# A nanobody against a RelE/ParE family toxin

The target is a type II toxin-antitoxin system RelE/ParE family toxin from Pseudomonadaceae: MSKSIRLRPEVEAELEAAIDWYEACAPGLGSDFIRAVEASLASIERNPEYYQIVFDTARRALLRRFPYALIYSIEPDAIVIVACLHTRQNPDRWQQRVE

The starting binder is a 123-residue nanobody: QVQLQESGGGLVQAGDSLRLSCAASGRTISKNVVGWFRQAPGKEREFVAASHYFSRYTDSVKGRFTISRNNAKNTVYLQMNSLKPEDTAVYYCVATTDGGTYVDVIEGEYVYWGQGTQVTVSS

Backbone model:
């Protein structure tokens, strides 16, 4: 029924970096970040066309409570997460991943 | 109403590999967060790995252990490579309730626990 979520390798590294950074800020904050990411991924999985296109075919879903966004594209076989970046980061860092 | 049954533990030498399996019964766990905890003698249980949309690992196993699942067989795996004596522990398969949305290192979030399988790594 719904397409599977697939993360590009760059996203796994981005998630790890953010999780570590937030956990260093306060105990448990990394876990809160994980929960926000999982909630946004679940929302994307349920309704992948809900979020607006921001570049080419890429869409952006903002995380609750954290200044991060998931950037994704809908492909025939999967929903591909192409970035998880701080909202102030330069979009050039992920736009070249969109095909 | 999920029952988890681990297998694949044993006695191995340092540097060896093992693959742990965890068969789920009662319900499919395809949408659950699944994971592994371990407990060495005289120590507290510690998080090893978990998987949902992405996978997380405790630092001491990164690059050596891989969590995976086969939803058709309702089974979770832990591939353990380059084993060390420090990996000696009872390994527990765990899962959240249906509709779980978190990959979480806190053991209290996992409501289903297997009986454990012993892994012993000799030098």
């Amino acid at each position: 029924m719904s397409k599977s979520i697939r993360l590009r390798p760059e996203v796994e590294a981005e998630l790890e970096a953010a999780i570590d950074w937030y956990e260093a800020c306060a105990p448990g904050l990394g876990s809160d970040f994980i929960r926000a990411v999982e909630a946004s991924l679940a929302s994307i999985e349920r309704n992948p066309e809900y979020y607006q296109i921001v570049f080419d075919t890429a869409r952006r879903a903002l995380l609750r409570r954290f200044p991060y966004a998931l950037i994704y594209s809908i492909e025939p076989d999967a929903i591909v997460i192409v970035a998880c970046l701080h909202t102030r980061q330069n979009p050039d860092r992920w736009q070249q991943r969109v095909e | 109403q999920v029952q988890l049954q681990e297998s694949g533990g044993g006695l191995v030498q340092a540097g060896d590999s093992l693959r742990l399996s965890c068969a789920a019964s009662g319900r499919t766990i395809s949408k659950n967060v699944v994971g592994w905890f371990r407990q060495a003698p005289g120590k507290e249980r510690e998080f090893v790995a978990a998987s949902h949309y992405f996978s997380r690992y405790t630092d001491s196993v990164k690059g050596r252990f891989t969590i995976s699942r086969n939803n058709a067989k309702n089974t979770v795996y832990l591939q353990m490579n380059s084993l060390k004596p420090e990996d000696t522990a009872v390994y527990y398969c765990v899962a959240t309730t249906d509709g779980g949305t978190y990959v979480d290192v806190i053991e209290g979030e996992y409501v289903y626990w297997g009986q454990g399988t012993q892994v012993t790594v000799s030098s």

Residues are numbered sequentially along each chain, without an antibody numbering scheme. The site is mostly helical, with I5 and L7 coming from a strand. Its hydrophobic residues, including the target's L15, I19, I34, V37 and L41, lie among the charged E16, D20, R35, E38 and E45. The nanobody meets it through H52, Y53, F54 and R56 in CDR2, Y102, V103 and D104 in CDR3, and K62 in the framework. All structures and binding outcomes here are computed, and none is measured.

## CDR2 and the surface around L41

The first variant combines F to Y at position 54, R to Y at position 56 and D to P at position 104, and its predicted interaction is far weaker than the starting design's. The original F54 lies against the target's L7, L15, E38 and L41, R56 against I19 and I34, and D104 forms a salt bridge with R35. The variant cannot be placed reliably, so the responsible edit is unknown.

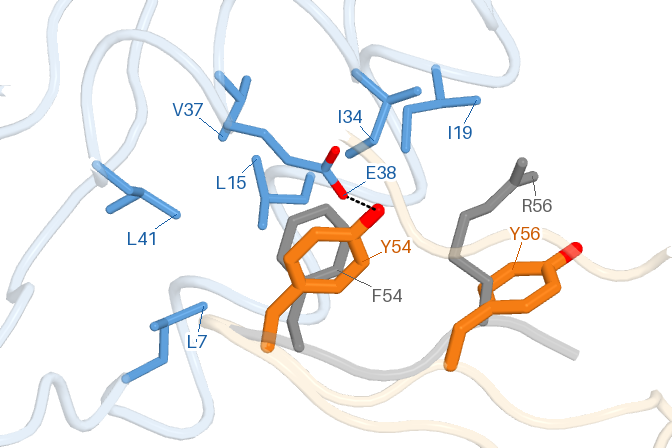
F to Y at position 54 and R to Y at position 56 near the target's L15, I19 and L41, with old side chains gray, new ones orange and target residues blue. Only one of the repeated predictions is pictured each time, with dashes for its possible hydrogen bonds; the text counts only contacts that most of the models share.

With F to L at position 54 alone, predicted binding stays about level. Leucine keeps the target's L15, E38 and L41, trades L7 for V37 and adds a backbone hydrogen bond to E38, while the binder's R56 loses I19. An aliphatic side chain can apparently stand in for the ring, though the starting design remains the best so far.

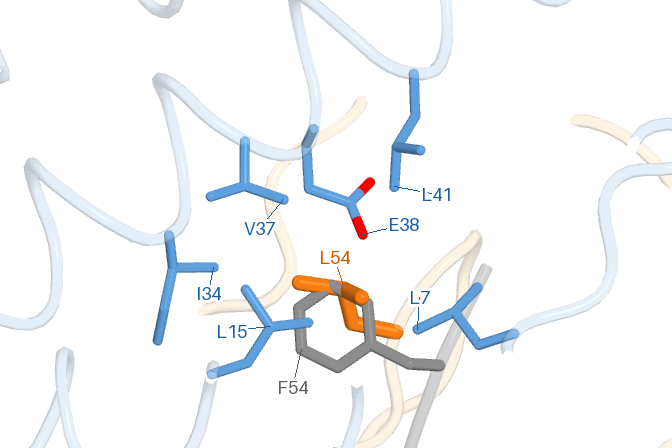
F to L at position 54, with the target's L7, L15, V37 and L41.

With Y to S at position 53, R to L at position 56 and V to W at position 103, the binder is expected to hold the target far less firmly. Y53 had covered the target's I5, L41, A42 and E45 and hydrogen-bonded to E45, and V103 had rested against E38. Serine is too small to cover that surface, but with no dependable model of the complex this is only one possible cause.

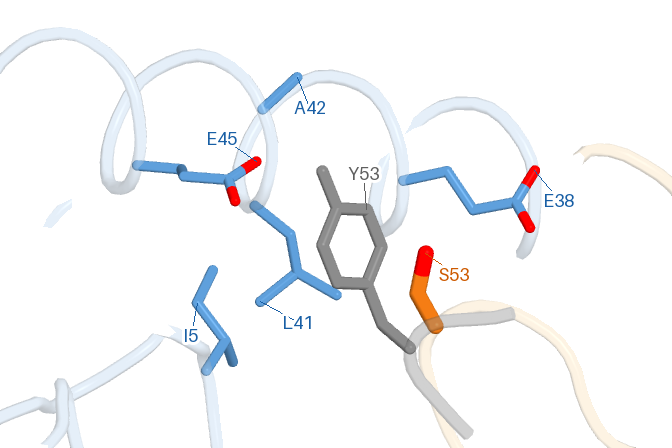
Y to S at position 53, with the target's I5, L41, A42 and E45.

## The loops beside S31 and I34

With V to H at position 105 of CDR3, predicted binding is enhanced. Both residues only graze the target's S31, so the contacts do not explain the gain. This variant becomes the best design so far.

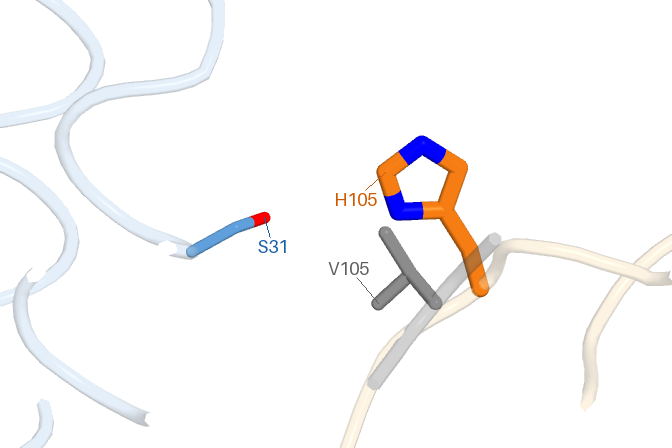
V to H at position 105, beside the target's S31.

Built on that design, the variant with R to Q at position 56 is the weaker predicted binder. Here arginine forms a salt bridge with the target's E16 and lies along I19 and I34, whereas glutamine keeps only I34. Giving up both charge and hydrophobic reach probably accounts for the loss.

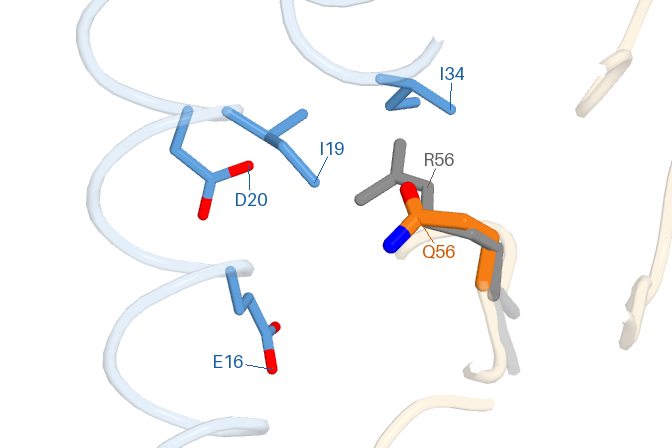
R to Q at position 56, with the target's E16, I19, D20 and I34.

Together, Y to E at position 102, V to E at position 103 and D to T at position 104 make the predicted interaction far weaker. Y102 had leaned on the target's R35 and V103 on E38, while D104 only brushed S31 in this design. No reliable arrangement emerges, although repulsion between the new glutamates and the target's E38 is plausible.

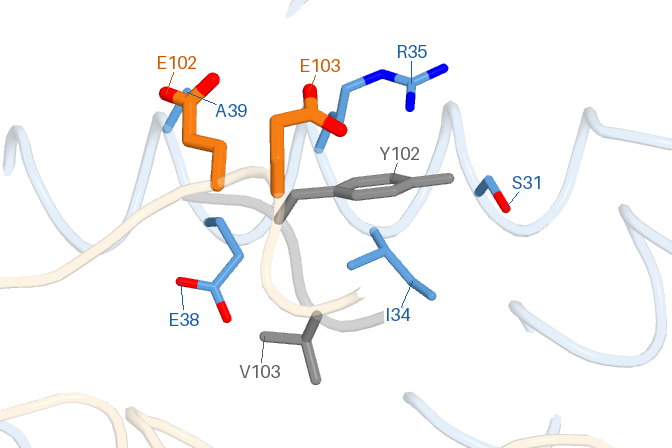
Y to E at position 102 and V to E at position 103, with the target's I34, R35 and E38.

## From E45 to I34 along the helix

When Y to F is made at position 53, predicted binding goes down. Phenylalanine keeps the packing against the target's I5, E38, L41, A42 and E45, but lacks the hydroxyl that bonds to E45. This clean comparison suggests that the hydrogen bond itself contributes.

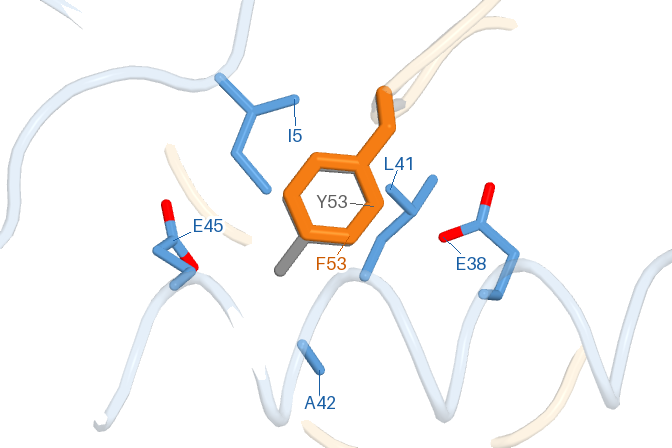
Y to F at position 53, with the target's I5, L41, A42 and E45.

With Y to L at position 102, H back to V at position 105 and I to L at position 106, the binder is predicted to hold the target far more firmly. Where Y102 met the target's R35, L102 settles against I34 and makes a backbone hydrogen bond to E38. V105 has no lasting contact, and L106, unlike the isoleucine before it, just reaches I34. Elsewhere, the binder's V103 gains S31 and I34, and R56 forms a salt bridge with D20.

CDR3 seems to have found a better hydrophobic fit around the target's I34, although no single edit can take the credit. All three are carried forward in the new best design so far.

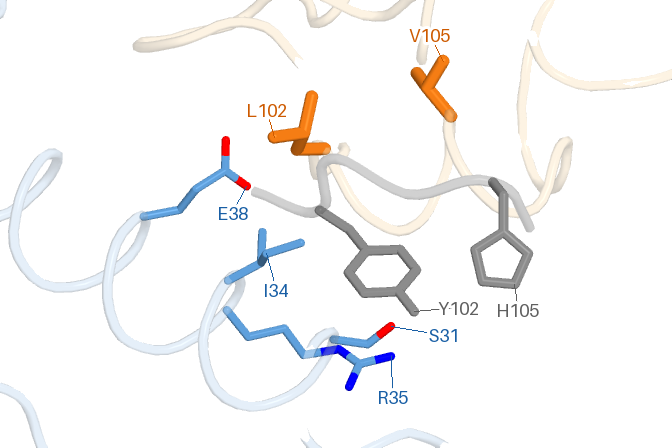
Y to L at position 102 and H to V at position 105, with the target's S31, I34, R35 and E38.

With V to T at position 33, H to L at position 52 and V to G at position 103, predicted binding is greatly reduced. Position 33, in CDR1, stays off the target. L52 loses histidine's hydrogen bond and most of its contact with the target's E38, and G103 exchanges valine's packing against S31, I34 and R35 for a backbone hydrogen bond to R35. The binder's D104 and E107 gain polar contacts with R35 and S31 respectively, but Y53 loses A42 and F54 loses V37 and L41. The new polar contacts appear to be poor compensation for the lost packing.

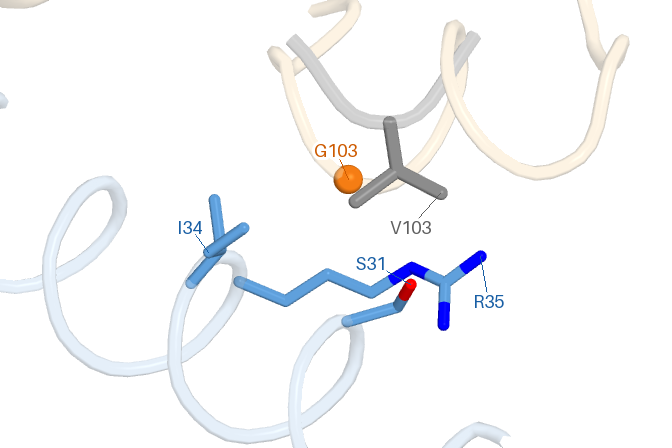
V to G at position 103, with the target's S31, I34 and R35.

## The residues flanking E38

The variant with Y to D at position 53 is a far weaker predicted binder than the best design so far. Aspartate still touches the target's I5 and L41 but loses A42 and E45, including the hydrogen bond, and the neighboring H52 of the binder lets go of E38. A short, negative side chain is probably ill suited to a hydrophobic patch bordered by glutamates.

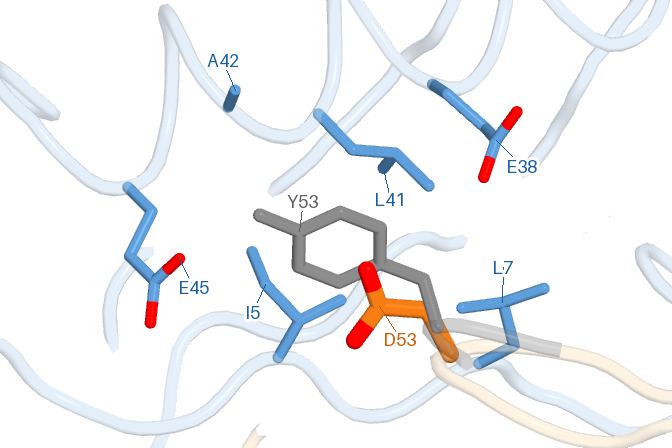
Y to D at position 53, with the target's I5, E38, L41 and E45.

Combining Y to L at position 53, L to F at position 102 and L to Y at position 106 makes the computed interaction far weaker. The edits remove the hydroxyl that bonds to the target's E45 and put rings in place of the leucines beside I34. Either could matter, but the modeled complex is too uncertain to show new contacts.

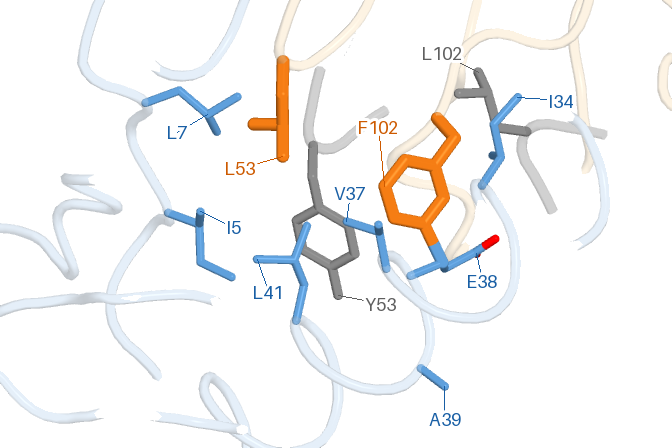
Y to L at position 53 and L to F at position 102, with the target's I5, I34, E38 and L41.

If T to P is made at position 101, predicted binding falls. Threonine lightly touches the target's E38, while proline rests against R35. The contacts alone do not account for the drop, though proline may restrict the backbone next to the binder's L102.

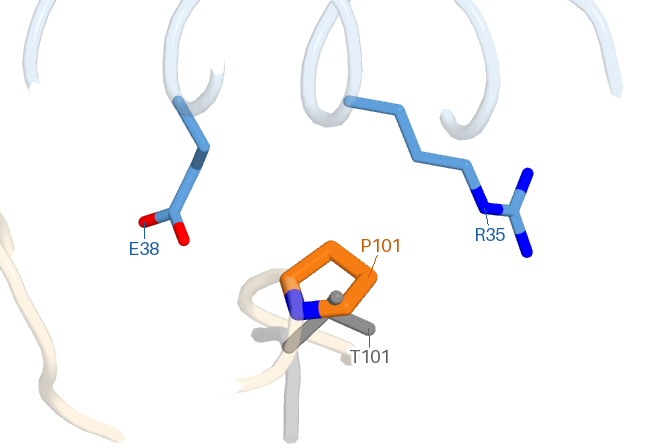
T to P at position 101, with the target's R35 and E38.

With D to E at position 98, V to L at position 103 and L to G at position 106, the modeled hold is much looser. Position 98 makes no persistent contact in either form. L103 only skims the target's R35, where valine fitted against S31, I34 and R35, and G106 loses the light touch on I34. The binder's L102 also leaves I34, while R56 gains it but loses its salt bridge with D20. The loss probably reflects the unraveling of CDR3 packing.

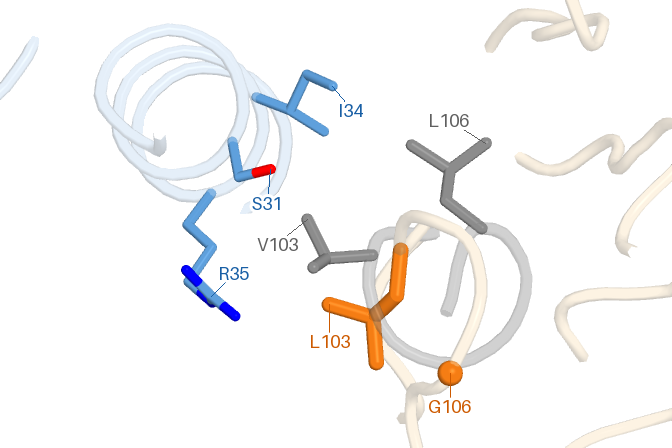
V to L at position 103 and L to G at position 106, with the target's S31, I34 and R35.

## CDR2 and its neighbors across the site

With F to Q at position 54, binding is predicted to be sharply reduced. Phenylalanine sits among the target's L7, L15, V37 and L41. Glutamine keeps L15 and V37, loses L7 and L41, and adds hydrogen bonds to E38 and the backbone of I34. The binder's Y53 gains contact with E38, but L102 loses its backbone bond there. Since leucine was tolerated earlier, this position seems to need hydrophobic bulk more than hydrogen bonds.

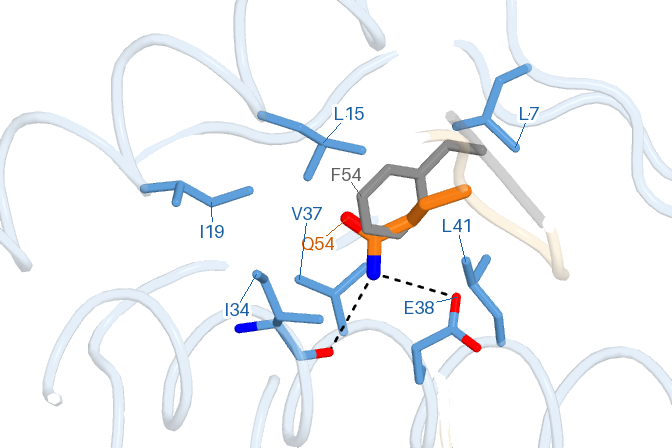
F to Q at position 54, with the target's L7, L15, V37, E38 and L41.

The variant with Y to M at position 53, V to I at position 103 and L to V at position 106 is a much weaker predicted binder. Methionine cannot reproduce tyrosine's hydroxyl bond to the target's E45, and the other edits reshape side chains beside I34. The binder finds no trustworthy placement, so their effects cannot be separated.

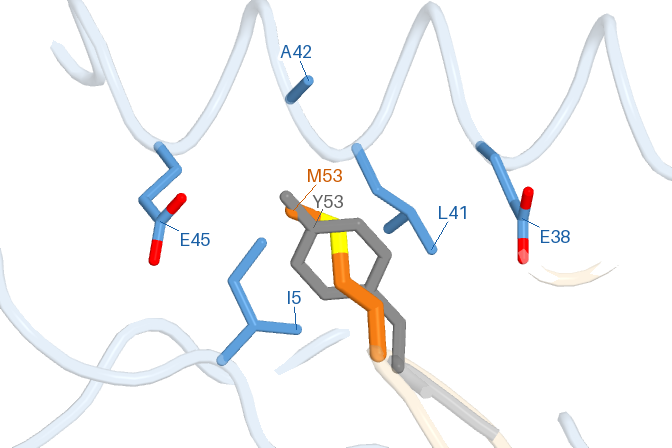
Y to M at position 53, with the target's I5, L41, A42 and E45.

Relative to the best design so far, H to G at position 52, R to L at position 56 and E to D at position 107 make the predicted interaction stronger. G52 gives up histidine's packing and hydrogen bond with the target's E38. L56 lies against I34, replacing arginine's contact with I19 and salt bridge with D20. D107 grazes R35, where glutamate grazed both S31 and R35.

The contacts do not readily explain the gain, though leucine may suit I34 better than the polar glutamine tried earlier, and glycine may let CDR2 relax. L56 also appeared in a variant with far weaker predicted binding, so its value may depend on the accompanying edits. All three edits are kept.

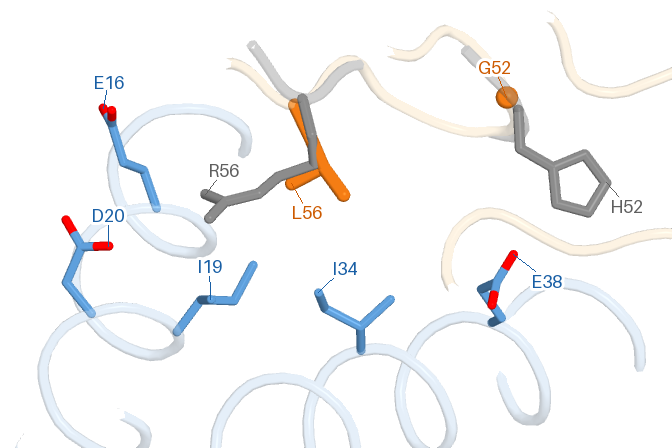
R to L at position 56 and H to G at position 52, with the target's I19, D20, I34 and E38.

## The complex as a whole

That last variant is the best design overall: QVQLQESGGGLVQAGDSLRLSCAASGRTISKNVVGWFRQAPGKEREFVAASGYFSLYTDSVKGRFTISRNNAKNTVYLQMNSLKPEDTAVYYCVATTDGGTLVDVLDGEYVYWGQGTQVTVSS

It differs from the start by G52, L56, L102, L106 and D107. Its interface is modeled with confidence, and its predicted binding is far stronger than the starting design's.

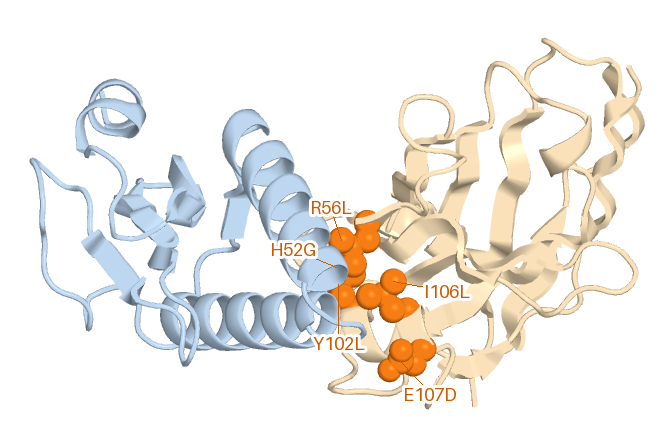
The final complex, with the target pale blue, the binder pale orange and side chains that differ from the start as orange spheres.

## What the target wants

The predictions favor hydrophobic coverage of the target from I5 and L41 across to I34. At binder position 53 they favor tyrosine, with its ring over I5, L41 and A42 and its hydroxyl bonded to E45. Position 54 needs a sizable nonpolar side chain among L7, L15, V37 and L41: phenylalanine, or leucine in the one setting tested.

Around the target's I34, the favored combination is the binder's L56, L102 and V103, with the backbone of L102 bonded to E38, although the evidence comes from grouped edits. At the edge, the binder's K62 forms salt bridges with the target's E16 and D20, while its D59 lies near the like-charged D20. Neither position was varied.

The predictions argue against replacing Y53, especially with an acid, and against glutamine at position 54 or 56 and proline at position 101. Every variant that altered V103 also had far weaker predicted binding, though always alongside other edits. On this surface, added polar contacts are not expected to make up for lost hydrophobic packing.